The surface this binder covers is a mixed one: neighbouring β-strands and the loop at the end of one of them supply greasy side chains, polar side chains and exposed backbone, while a helix near the end of the chain closes one side. It belongs to a NUDIX hydrolase from Piscirickettsiaceae, a member of a family that typically cleaves nucleoside diphosphates linked to other groups. Every structure and every effect on binding described here is the output of a prediction model, and none has been measured at the bench.

The target sequence is: MANQPDWLQQRSAAIPLIIDNDGIKVVLITTKPKKNDNWIFPKGQVELNMTAFDSAAKEAFEEAGVIGQINPVQFDEYQHKKWGGNMSVKVYTLEVSQILDQWPEMRDRHRQIVSLENAIDLVQSVQKNTLIKLKQKHFNTI

The binder is a nanobody, numbered here sequentially along the chain shown rather than by an antibody scheme. The starting sequence is: QVQLVESGGGLVQAGGSLRLSCAASGSLLGLGRTGWYRQAPGKQRELVAAIYFLGDIVYADSVKGRFTLSRDNAKNTVYLQMNSLKPEDTAVYYCNVNQFRDYWGQGTQVTVSS

This is the structural model for those sequences.
């Protein structure tokens, strides 16, 4: 694994879930610059010495100010064929236990907590199918 | 308020089986990560098995293939089926639910004689 080019490195993402008797909510953040209102669930590059799911939890903390129980079983994976070549993003779910009022990127990003249904409408197109999959899996788990 | 009631522990010979149960009273276990930890005398509490909200299950390496975690949402109960038990499995087993904080049962003793 030594000497892989940077563009071959994995990316990971976390879907931060807030779960209660009323249903599932998702924590979303804007991309930079903040004013564009381009909503995503947190993502970032996986460092060589870190698992993809630990990296996803770290990005959720840094970008969205959330802490919780990362599910180490990969939920989904999507590709960005148009941006920097063929980038793979491994997606994990994070069961949120804390929502911080102060967090590393709070000045760079808006954050909102929305229903899963609204999150599907809000996120960038490359993340929509992942949230639709989540909605279907939740329905089948009932 | 989540209250966790464990049952099913006891004394068993090596190679035997036990089934632990954890029932939540007044709430649903399916709202957060749920599972079992264990603590042997003089050792740190360690994760044994956990089930996540969407049904994914993880196991400690030492129990993979021998223990099976399951959840019955209708009965608000999680189970740990423990097969091929070894003396090293001797410990107090604790039920755990994480929903915005950790909730713990009082623990149930499992003793595996050689």
């Amino acid at each position: 694994m030594a000497n892989q080019p940077d563009w071959l490195q994995q990316r990971s993402a976390a879907i931060p879930l807030i779960i209660d008797n009323d249903g599932i909510k998702v924590v979303l953040i804007t991309t930079k610059p903040k004013k564009n209102d381009n909503w995503i669930f947190p993502k970032g590059q996986v460092e060589l010495n870190m698992t993809a799911f630990d990296s996803a939890a770290k990005e959720a903390f840094e970008e969205a100010g959330v802490i919780g129980q990362i599910n180490p079983v990969q939920f989904d994976e999507y590709q960005h064929k148009k941006w920097g070549g063929n980038m793979s993003v491994k997606v994990y779910t994070l069961e949120v236990s804390q929502i911080l009022d102060q967090w590393p990127e709070m000045r760079d990003r808006h954050r909102q907590i929305v229903s899963l249904e609204n999150a599907i409408d809000l996120v960038q197109s490359v993340q929509k199918n992942t949230l639709i999959k989540l909605k279907q899996k939740h329905f089948n788990t009932i | 308020q989540v209250q966790l009631v464990e049952s099913g522990g006891g004394l068993v010979q090596a190679g035997g089986s036990l089934r632990l149960s954890c029932a939540a009273s007044g709430s649903l276990l399916g709202l957060g990560r749920t599972g079992w930890y264990r603590q042997a005398p003089g050792k740190q509490r360690e994760l044994v098995a956990a089930i996540y909200f969407l049904g994914d299950i993880v196991y400690a390496d030492s129990v993979k293939g021998r223990f099976t975690l399951s959840r019955d949402n209708a009965k608000n109960t999680v189970y740990l089926q423990m097969n091929s038990l070894k003396p090293e499995d001797t410990a107090v087993y604790y039920c755990n639910v994480n929903q915005f904080r950790d909730y713990w049962g009082q623990g149930t003793q499992v003793t595996v004689s050689s």

In the starting model, CDR2 carries much of the contact. The binder's Y52 lies against the target's Q69, I70, N71, P72 and E95, and its side chain hydrogen-bonds to the backbone of I70. F53 meets I19, I24, E95 and H138, while L54 reaches F75 and L134. D56 hydrogen-bonds to N71 and touches V73, and V58 rests on P72. From CDR1, L31 meets D20 and R33 meets Q69 and E95. From CDR3, N98 touches Q69, and F100 covers I18, V96 and S97.

The first variant makes two changes in CDR2, Y52S and F53V. It comes out far behind the starting design in the prediction. The model no longer settles on a placement it trusts, so the new contacts cannot be read. Both changes replace a large aromatic side chain with a small one, and the lost bulk probably matters, though the pair cannot say at which position.

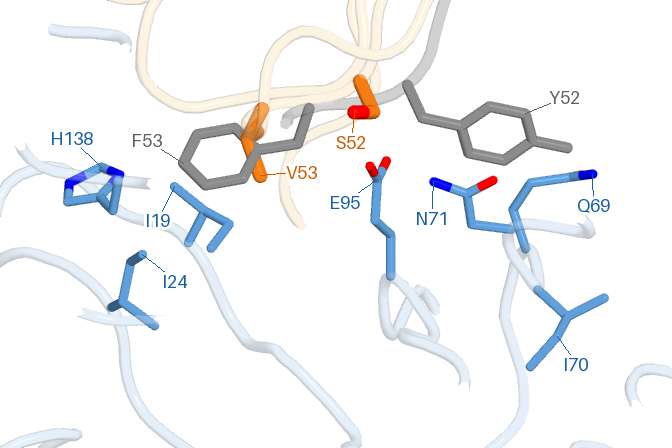
Y52S and F53V in close-up, with the old side chains gray, the new ones orange and the target's I19, I24, Q69, I70, N71, E95 and H138 blue. Dashes in these pictures mark polar contacts in a single prediction; the discussion ignores those that don't recur across predictions.

Next, the starting design receives F53L in CDR2 together with N98F in CDR3. Predicted affinity is lower, by a clear margin. L53 keeps I19, I24 and the backbone hydrogen bond to E95 but gives up its side-chain contact with E95 and H138. F98 gains neighbours, touching Q69, E95, V96 and S97, while Y52 loses Q69 and L54 trades L134 for H138. A greasy ring beside polar Q69 and E95 may be a poor match, but the two changes are not separated.

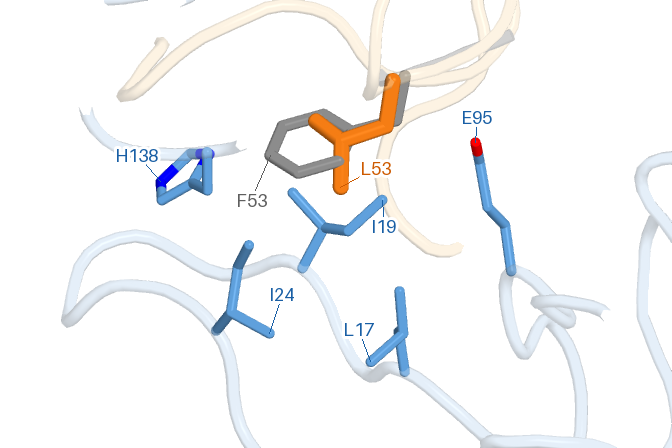
F53L in close-up, with target residues L17, I19, I24, E95 and H138.

R33L, a single change in CDR1, is predicted to be neutral, and the starting design remains the reference. R33 hydrogen-bonds to the target's Q69, rests against it, and makes a backbone hydrogen bond to E95. Leucine loses the first of these and keeps the other two. The side chain's polar link to Q69 therefore seems to add little, perhaps because the backbone bond survives the change.

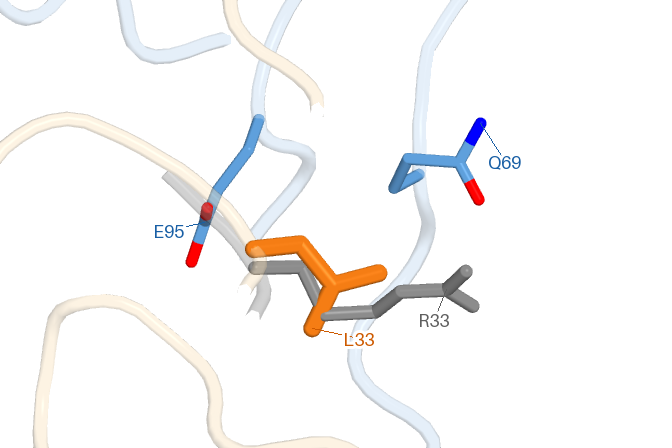
R33L in close-up, with target residues Q69 and E95.

At position 98 in CDR3, the change N98Q makes no real difference to predicted affinity, and it is not carried forward. N98 sits against Q69, whereas Q98 makes only slight contact with Q69 and S97. Glutamine has the same amide group on a side chain one carbon longer, so the similar chemistry may explain the similar result.

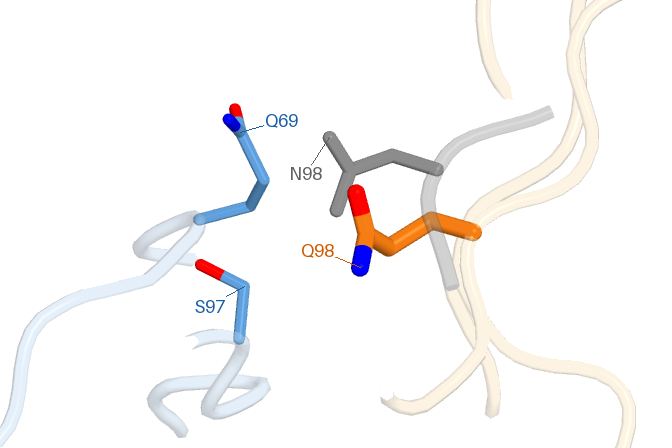
N98Q in close-up, with target residues Q69 and S97.

Another variant pairs L31N in CDR1 with Y52S in CDR2, and the result is a large predicted loss. S52 retains only faint contact with N71 and E95, without the hydrogen bond to the backbone of I70. N31 leaves D20 and just grazes I19. Some contacts appear elsewhere: Y37 hydrogen-bonds to Q69, and F53 reaches L17 and T93, while F100 loses S97. Serine is probably too small to replace tyrosine's broad contact, but L31N may contribute too.

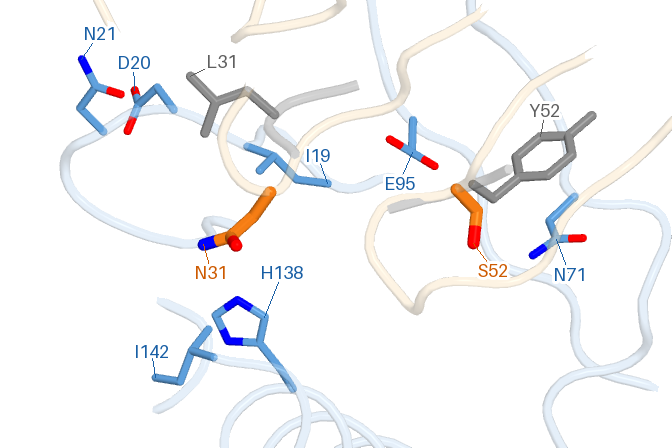
L31N and Y52S in close-up, with target residues I19, D20, N21, N71, E95, H138 and I142.

D56F tests the end of CDR2 by itself. It is predicted to be strongly deleterious. D56 hydrogen-bonds to the target's N71 and touches V73. F56 keeps V73 and adds P72, but the hydrogen bond is gone, and V58 loses P72. F53 picks up L17 and L134, N98 hydrogen-bonds to the backbone of V96, and F100 lets go of S97. The likeliest reason is that phenylalanine has neither the charge nor the polarity of aspartate.

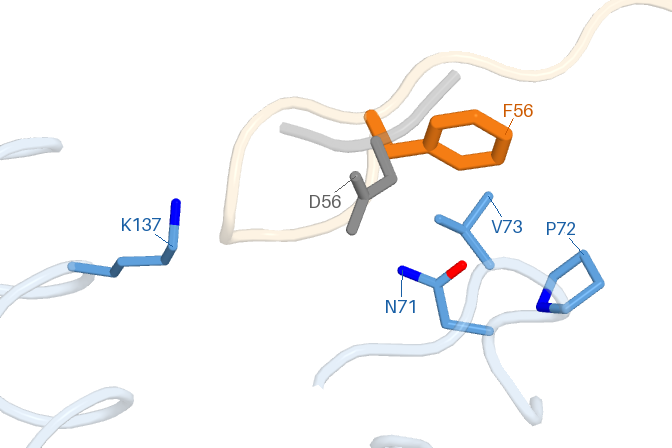
D56F in close-up, with target residues N71, P72, V73 and K137.

With D56S in CDR2 and N98K in CDR3, the design again falls far behind the best design so far, still the starting one. The local contacts hardly explain this. S56 keeps both the hydrogen bond to N71 and the contact with V73, and K98 still lies against Q69; the only listed loss is L54's contact with F75. Together the changes remove a negative charge and add a positive one, which may matter, but neither can be blamed alone.

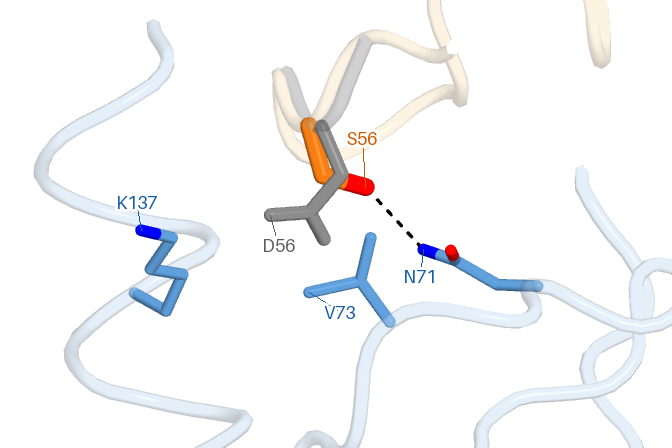
D56S in close-up, with target residues N71, V73 and K137.

L54A trims a single CDR2 side chain, and predicted affinity is much lower. L54 presses against F75 and L134 on the target; A54 has only light contact with N71, F75 and K137. F53 reaches L17 and L134, yet Y52 loses Q69 and F100 loses S97. Since this change stands alone, the loss can be assigned to it, probably because alanine leaves too little greasy surface for F75 and L134.

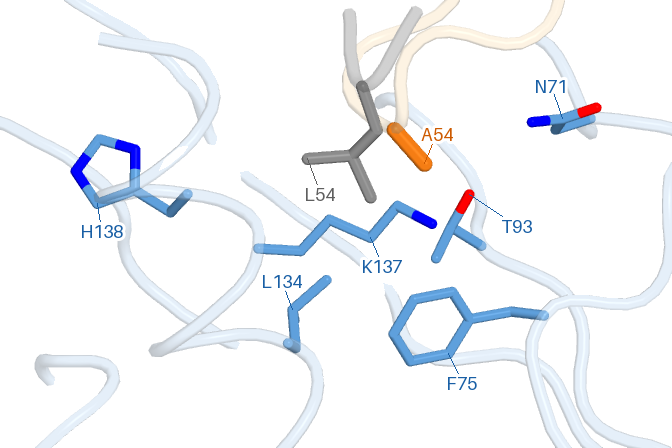
L54A in close-up, with target residues N71, F75, T93, L134, K137 and H138.

In CDR3, N98I and F100L are made together, a combination that is predicted to be deleterious, though not among the most severe. I98 keeps Q69 and adds S97. L100 spreads thinly over I18, I19, V96, S97, Q98 and I99, where F100 had firmer contact with I18, V96 and S97. The binder's Q99 gains I19. Isoleucine places a greasy side chain beside polar neighbours, a plausible cost, but the effect of F100L is not isolated.

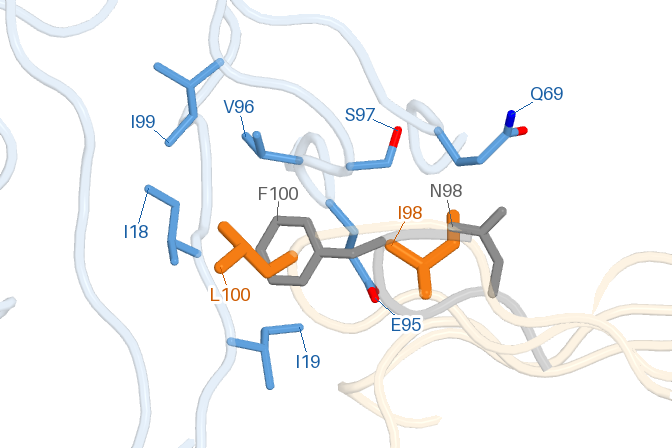
N98I and F100L in close-up, with target residues I18, I19, Q69, E95, V96, S97 and I99.

Y52W and L54V both alter CDR2, and the variant comes out behind in the prediction by a clear margin. W52 still touches Q69, I70, N71, P72 and E95 but lacks tyrosine's hydrogen bond to the backbone of I70. V54 keeps F75 and loses L134, and F100 no longer meets S97. Either the missing hydrogen bond or the smaller side chain at 54 could account for the loss.

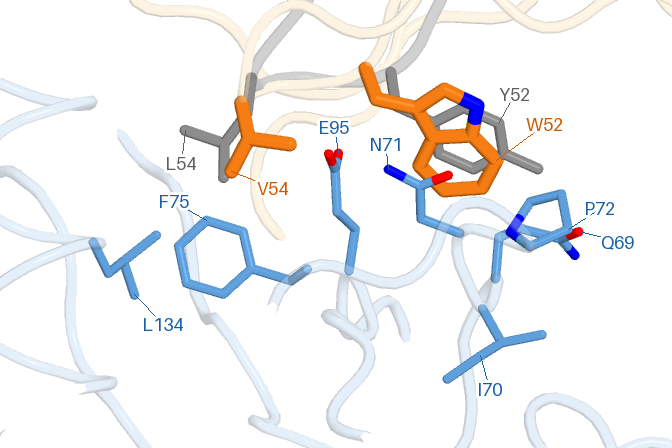
Y52W and L54V in close-up, with target residues Q69, I70, N71, P72, F75, E95 and L134.

R101G, a lone change near the end of CDR3, is a predicted gain, and a clear one. It is carried forward, so the best design so far now has G101. R101 has no steady contact with the target, whereas G101 lightly touches V96 and S97, and the side chain of N98 now hydrogen-bonds to the backbone of E95. Removing a long, charged side chain that does no visible work may let CDR3 sit more favourably.

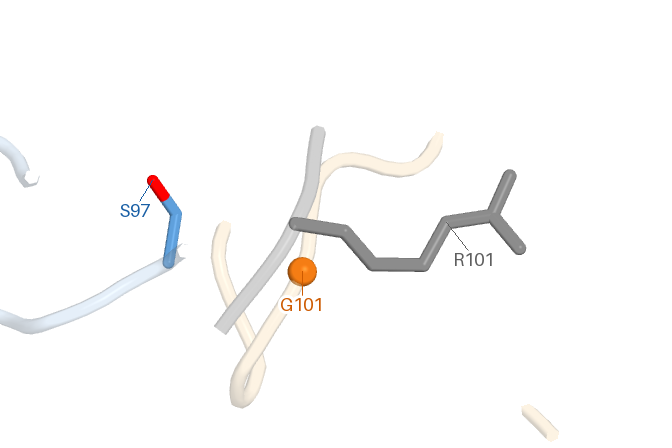
R101G in close-up, with the old binder laid onto the new pose and target residue S97 drawn.

On that background, L29F in CDR1 is combined with F100V in CDR3. The pair is predicted to be neutral, so neither is kept. L29 touches D22 and G23; F29 keeps G23 and adds N21, I24, H138 and I142. V100 is left with slight contact to I18, V96 and S97, without F100's contact with I99 or its backbone hydrogen bond with I19. Y52 gains E95, and Q99 hydrogen-bonds to the backbone of I19. Added greasy surface at 29 may offset what is lost at 100.

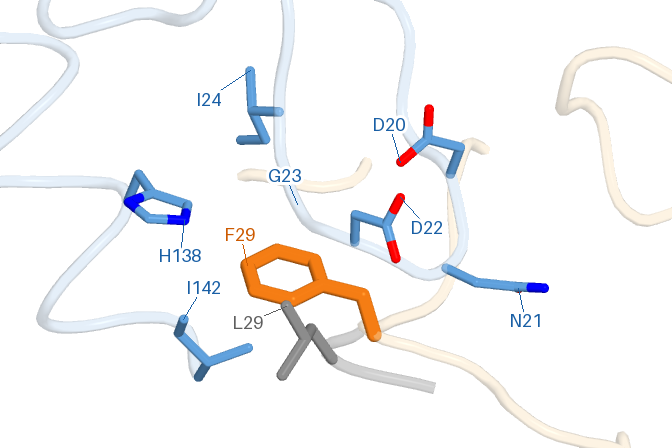
L29F in close-up, with target residues D20, N21, D22, G23, I24, H138 and I142.

F53L returns, now alongside Q99R in CDR3. Predicted affinity stays about the same, and the R101G design remains the reference. L53 holds I19, I24 and the backbone hydrogen bond to E95 but loses H138, which L54 picks up. R99 rests on I19 as Q99 did. F100 gains the target's Q98, while Y52 loses Q69 and N98 loses its hydrogen bond to the backbone of E95. These gains and losses may roughly cancel.

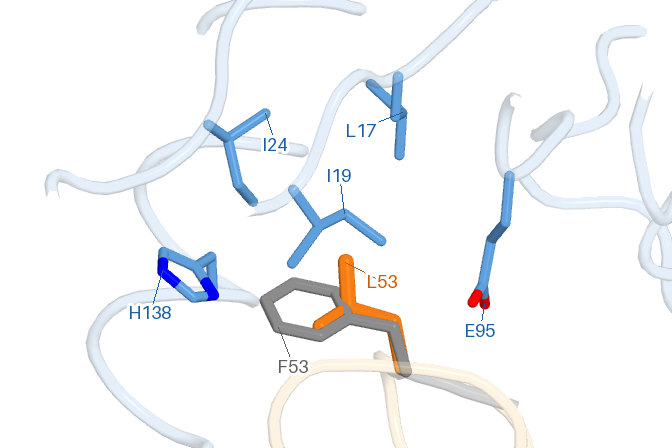
F53L in close-up, with target residues L17, I19, I24, E95 and H138.

F53L also appears with V58L, so both changes fall in CDR2. This variant comes out clearly ahead in the prediction, and both changes join R101G in the best design so far. L53 touches I19 and H138 and keeps the backbone hydrogen bond to E95, though it gives up I24. L58 rests on P72 just as V58 did. Y52 gains E95, and L54 gains H138. Leucine's slightly larger greasy surface at 58 may help against P72, but the pair does not show which change matters.

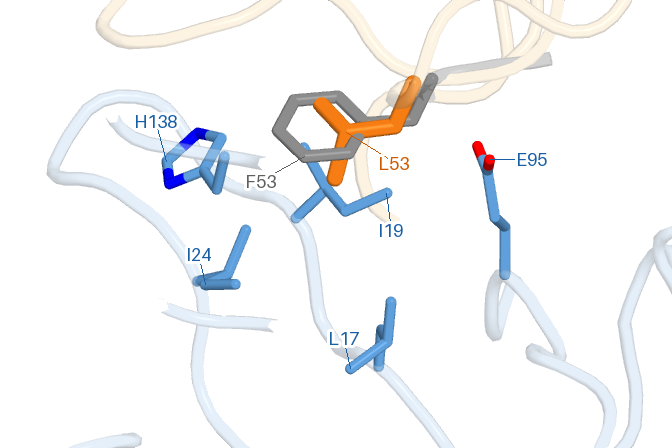
F53L in close-up beside V58L's background, with target residues L17, I19, I24, E95 and H138.

The next pair is L29I in CDR1 and L54F in CDR2. It is a large predicted loss. F54 touches the same F75, L134, K137 and H138 as L54. I29 keeps N21 but loses D22, G23 and the backbone hydrogen bond with N21. Around them, L28 leaves N21, Y52 leaves E95 and L53 leaves H138. Phenylalanine may be too bulky at 54, but the unchanged contacts there do not show it, and L29I may share the blame.

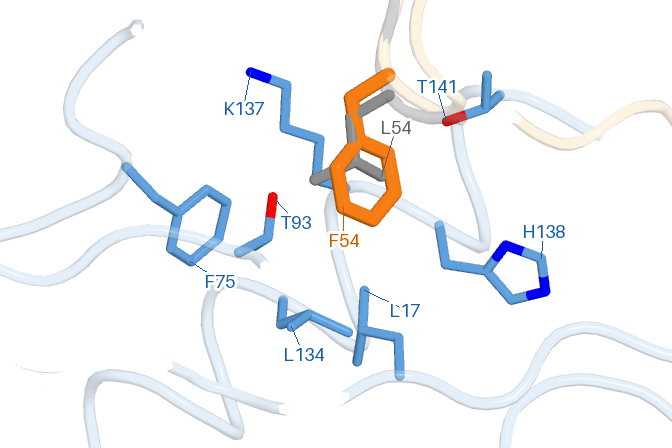
L54F in close-up, with target residues L17, F75, T93, L134, K137, H138 and T141.

G32A adds one methyl group in CDR1, and predicted affinity is lower, a plain drop. G32 only brushes I19 and E95, whereas A32 sits firmly against I19. That local gain comes with losses elsewhere: L28 leaves N21, L58 leaves P72, and Q99 gives up its hydrogen bond to the backbone of D20. Even a small side chain may take up room the loop needs.

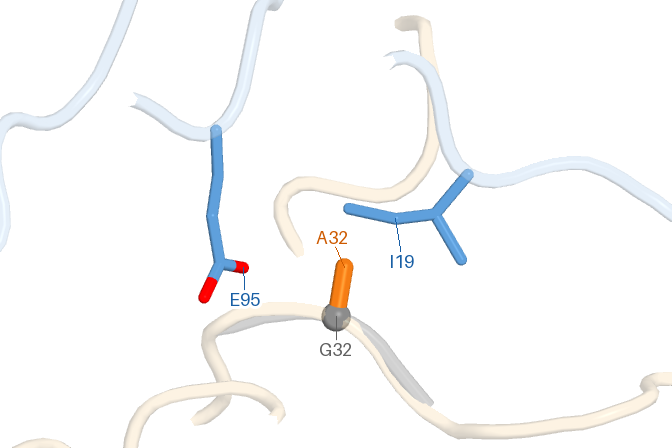
G32A in close-up, with target residues I19 and E95.

L53P in CDR2 is joined by N98Q in CDR3, and the variant is predicted to be strongly deleterious. The binder's pose shifts. P53 touches I19 and E95 but loses H138 and the backbone hydrogen bond to E95. Q98 swaps its links to E95 and S97 for a hydrogen bond and contact with Q69. D56 gains a salt bridge with K137, while L28 leaves N21, L29 leaves D22 and L54 leaves F75. Proline's rigid ring is a likely culprit, since N98Q alone is predicted neutral on the starting design, but the background has changed.

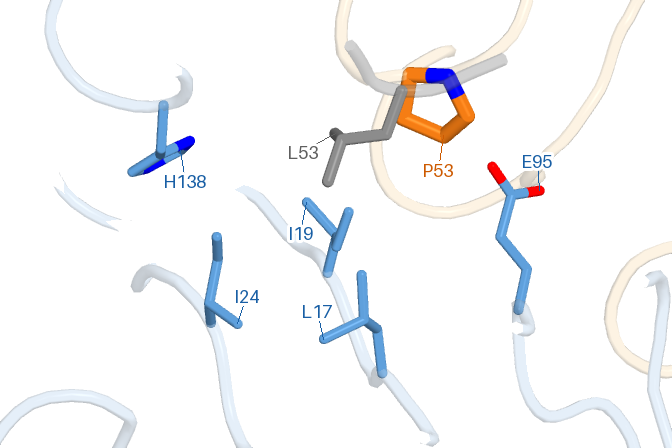
L53P in close-up, with target residues L17, I19, I24, E95 and H138.

The overall best is therefore the starting design with F53L, V58L and R101G. Its predicted affinity is much higher than the starting design's, and the model is confident in the interface. Besides the contacts already described, the framework residue N73 hydrogen-bonds to the backbone of T141. The sequence is: QVQLVESGGGLVQAGGSLRLSCAASGSLLGLGRTGWYRQAPGKQRELVAAIYLLGDILYADSVKGRFTLSRDNAKNTVYLQMNSLKPEDTAVYYCNVNQFGDYWGQGTQVTVSS

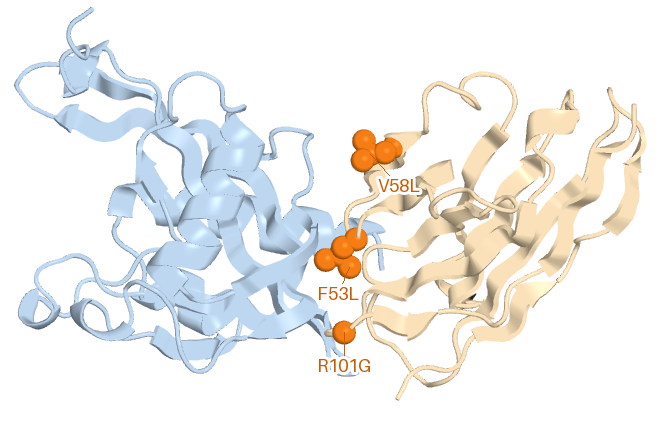
The whole complex, with the target pale blue, the binder pale orange and the side chains that differ from the start shown as orange spheres.

What the predictions favor for this target is a CDR2 that is greasy in the middle and polar where the surface turns polar. Position 54 wants leucine: alanine alone is costly, and valine and phenylalanine both appear in losing pairs. Position 52 is best left as tyrosine, which combines a broad aromatic face with a hydrogen bond to the backbone of I70; serine and tryptophan occur only in losing pairs. Position 56 favors aspartate, facing N71. Phenylalanine is clearly poor there, and serine, tested only with N98K, fares badly even with the hydrogen bond kept.

At 53, leucine suits I19 and H138 in the best design, but its results vary with its partner, so its own contribution remains open. Valine and proline there come only with heavy losses in pairs. Leucine at 58, against P72, is favored only in company with F53L.

In CDR3, position 98 appears to prefer a small polar amide: glutamine alone is neutral, while phenylalanine, isoleucine and lysine appear only in losing pairs. Position 101 favors glycine over arginine. F100 covers greasy I18 and I99, yet how much it matters is unsettled, since valine is neutral beside L29F and leucine loses beside N98I. In CDR1, glycine at 32 is worth keeping, while the side chain at 33 looks free to vary. What to avoid, then, is shrinking the greasy contact at 54, removing the charge at 56, or adding bulk at 32.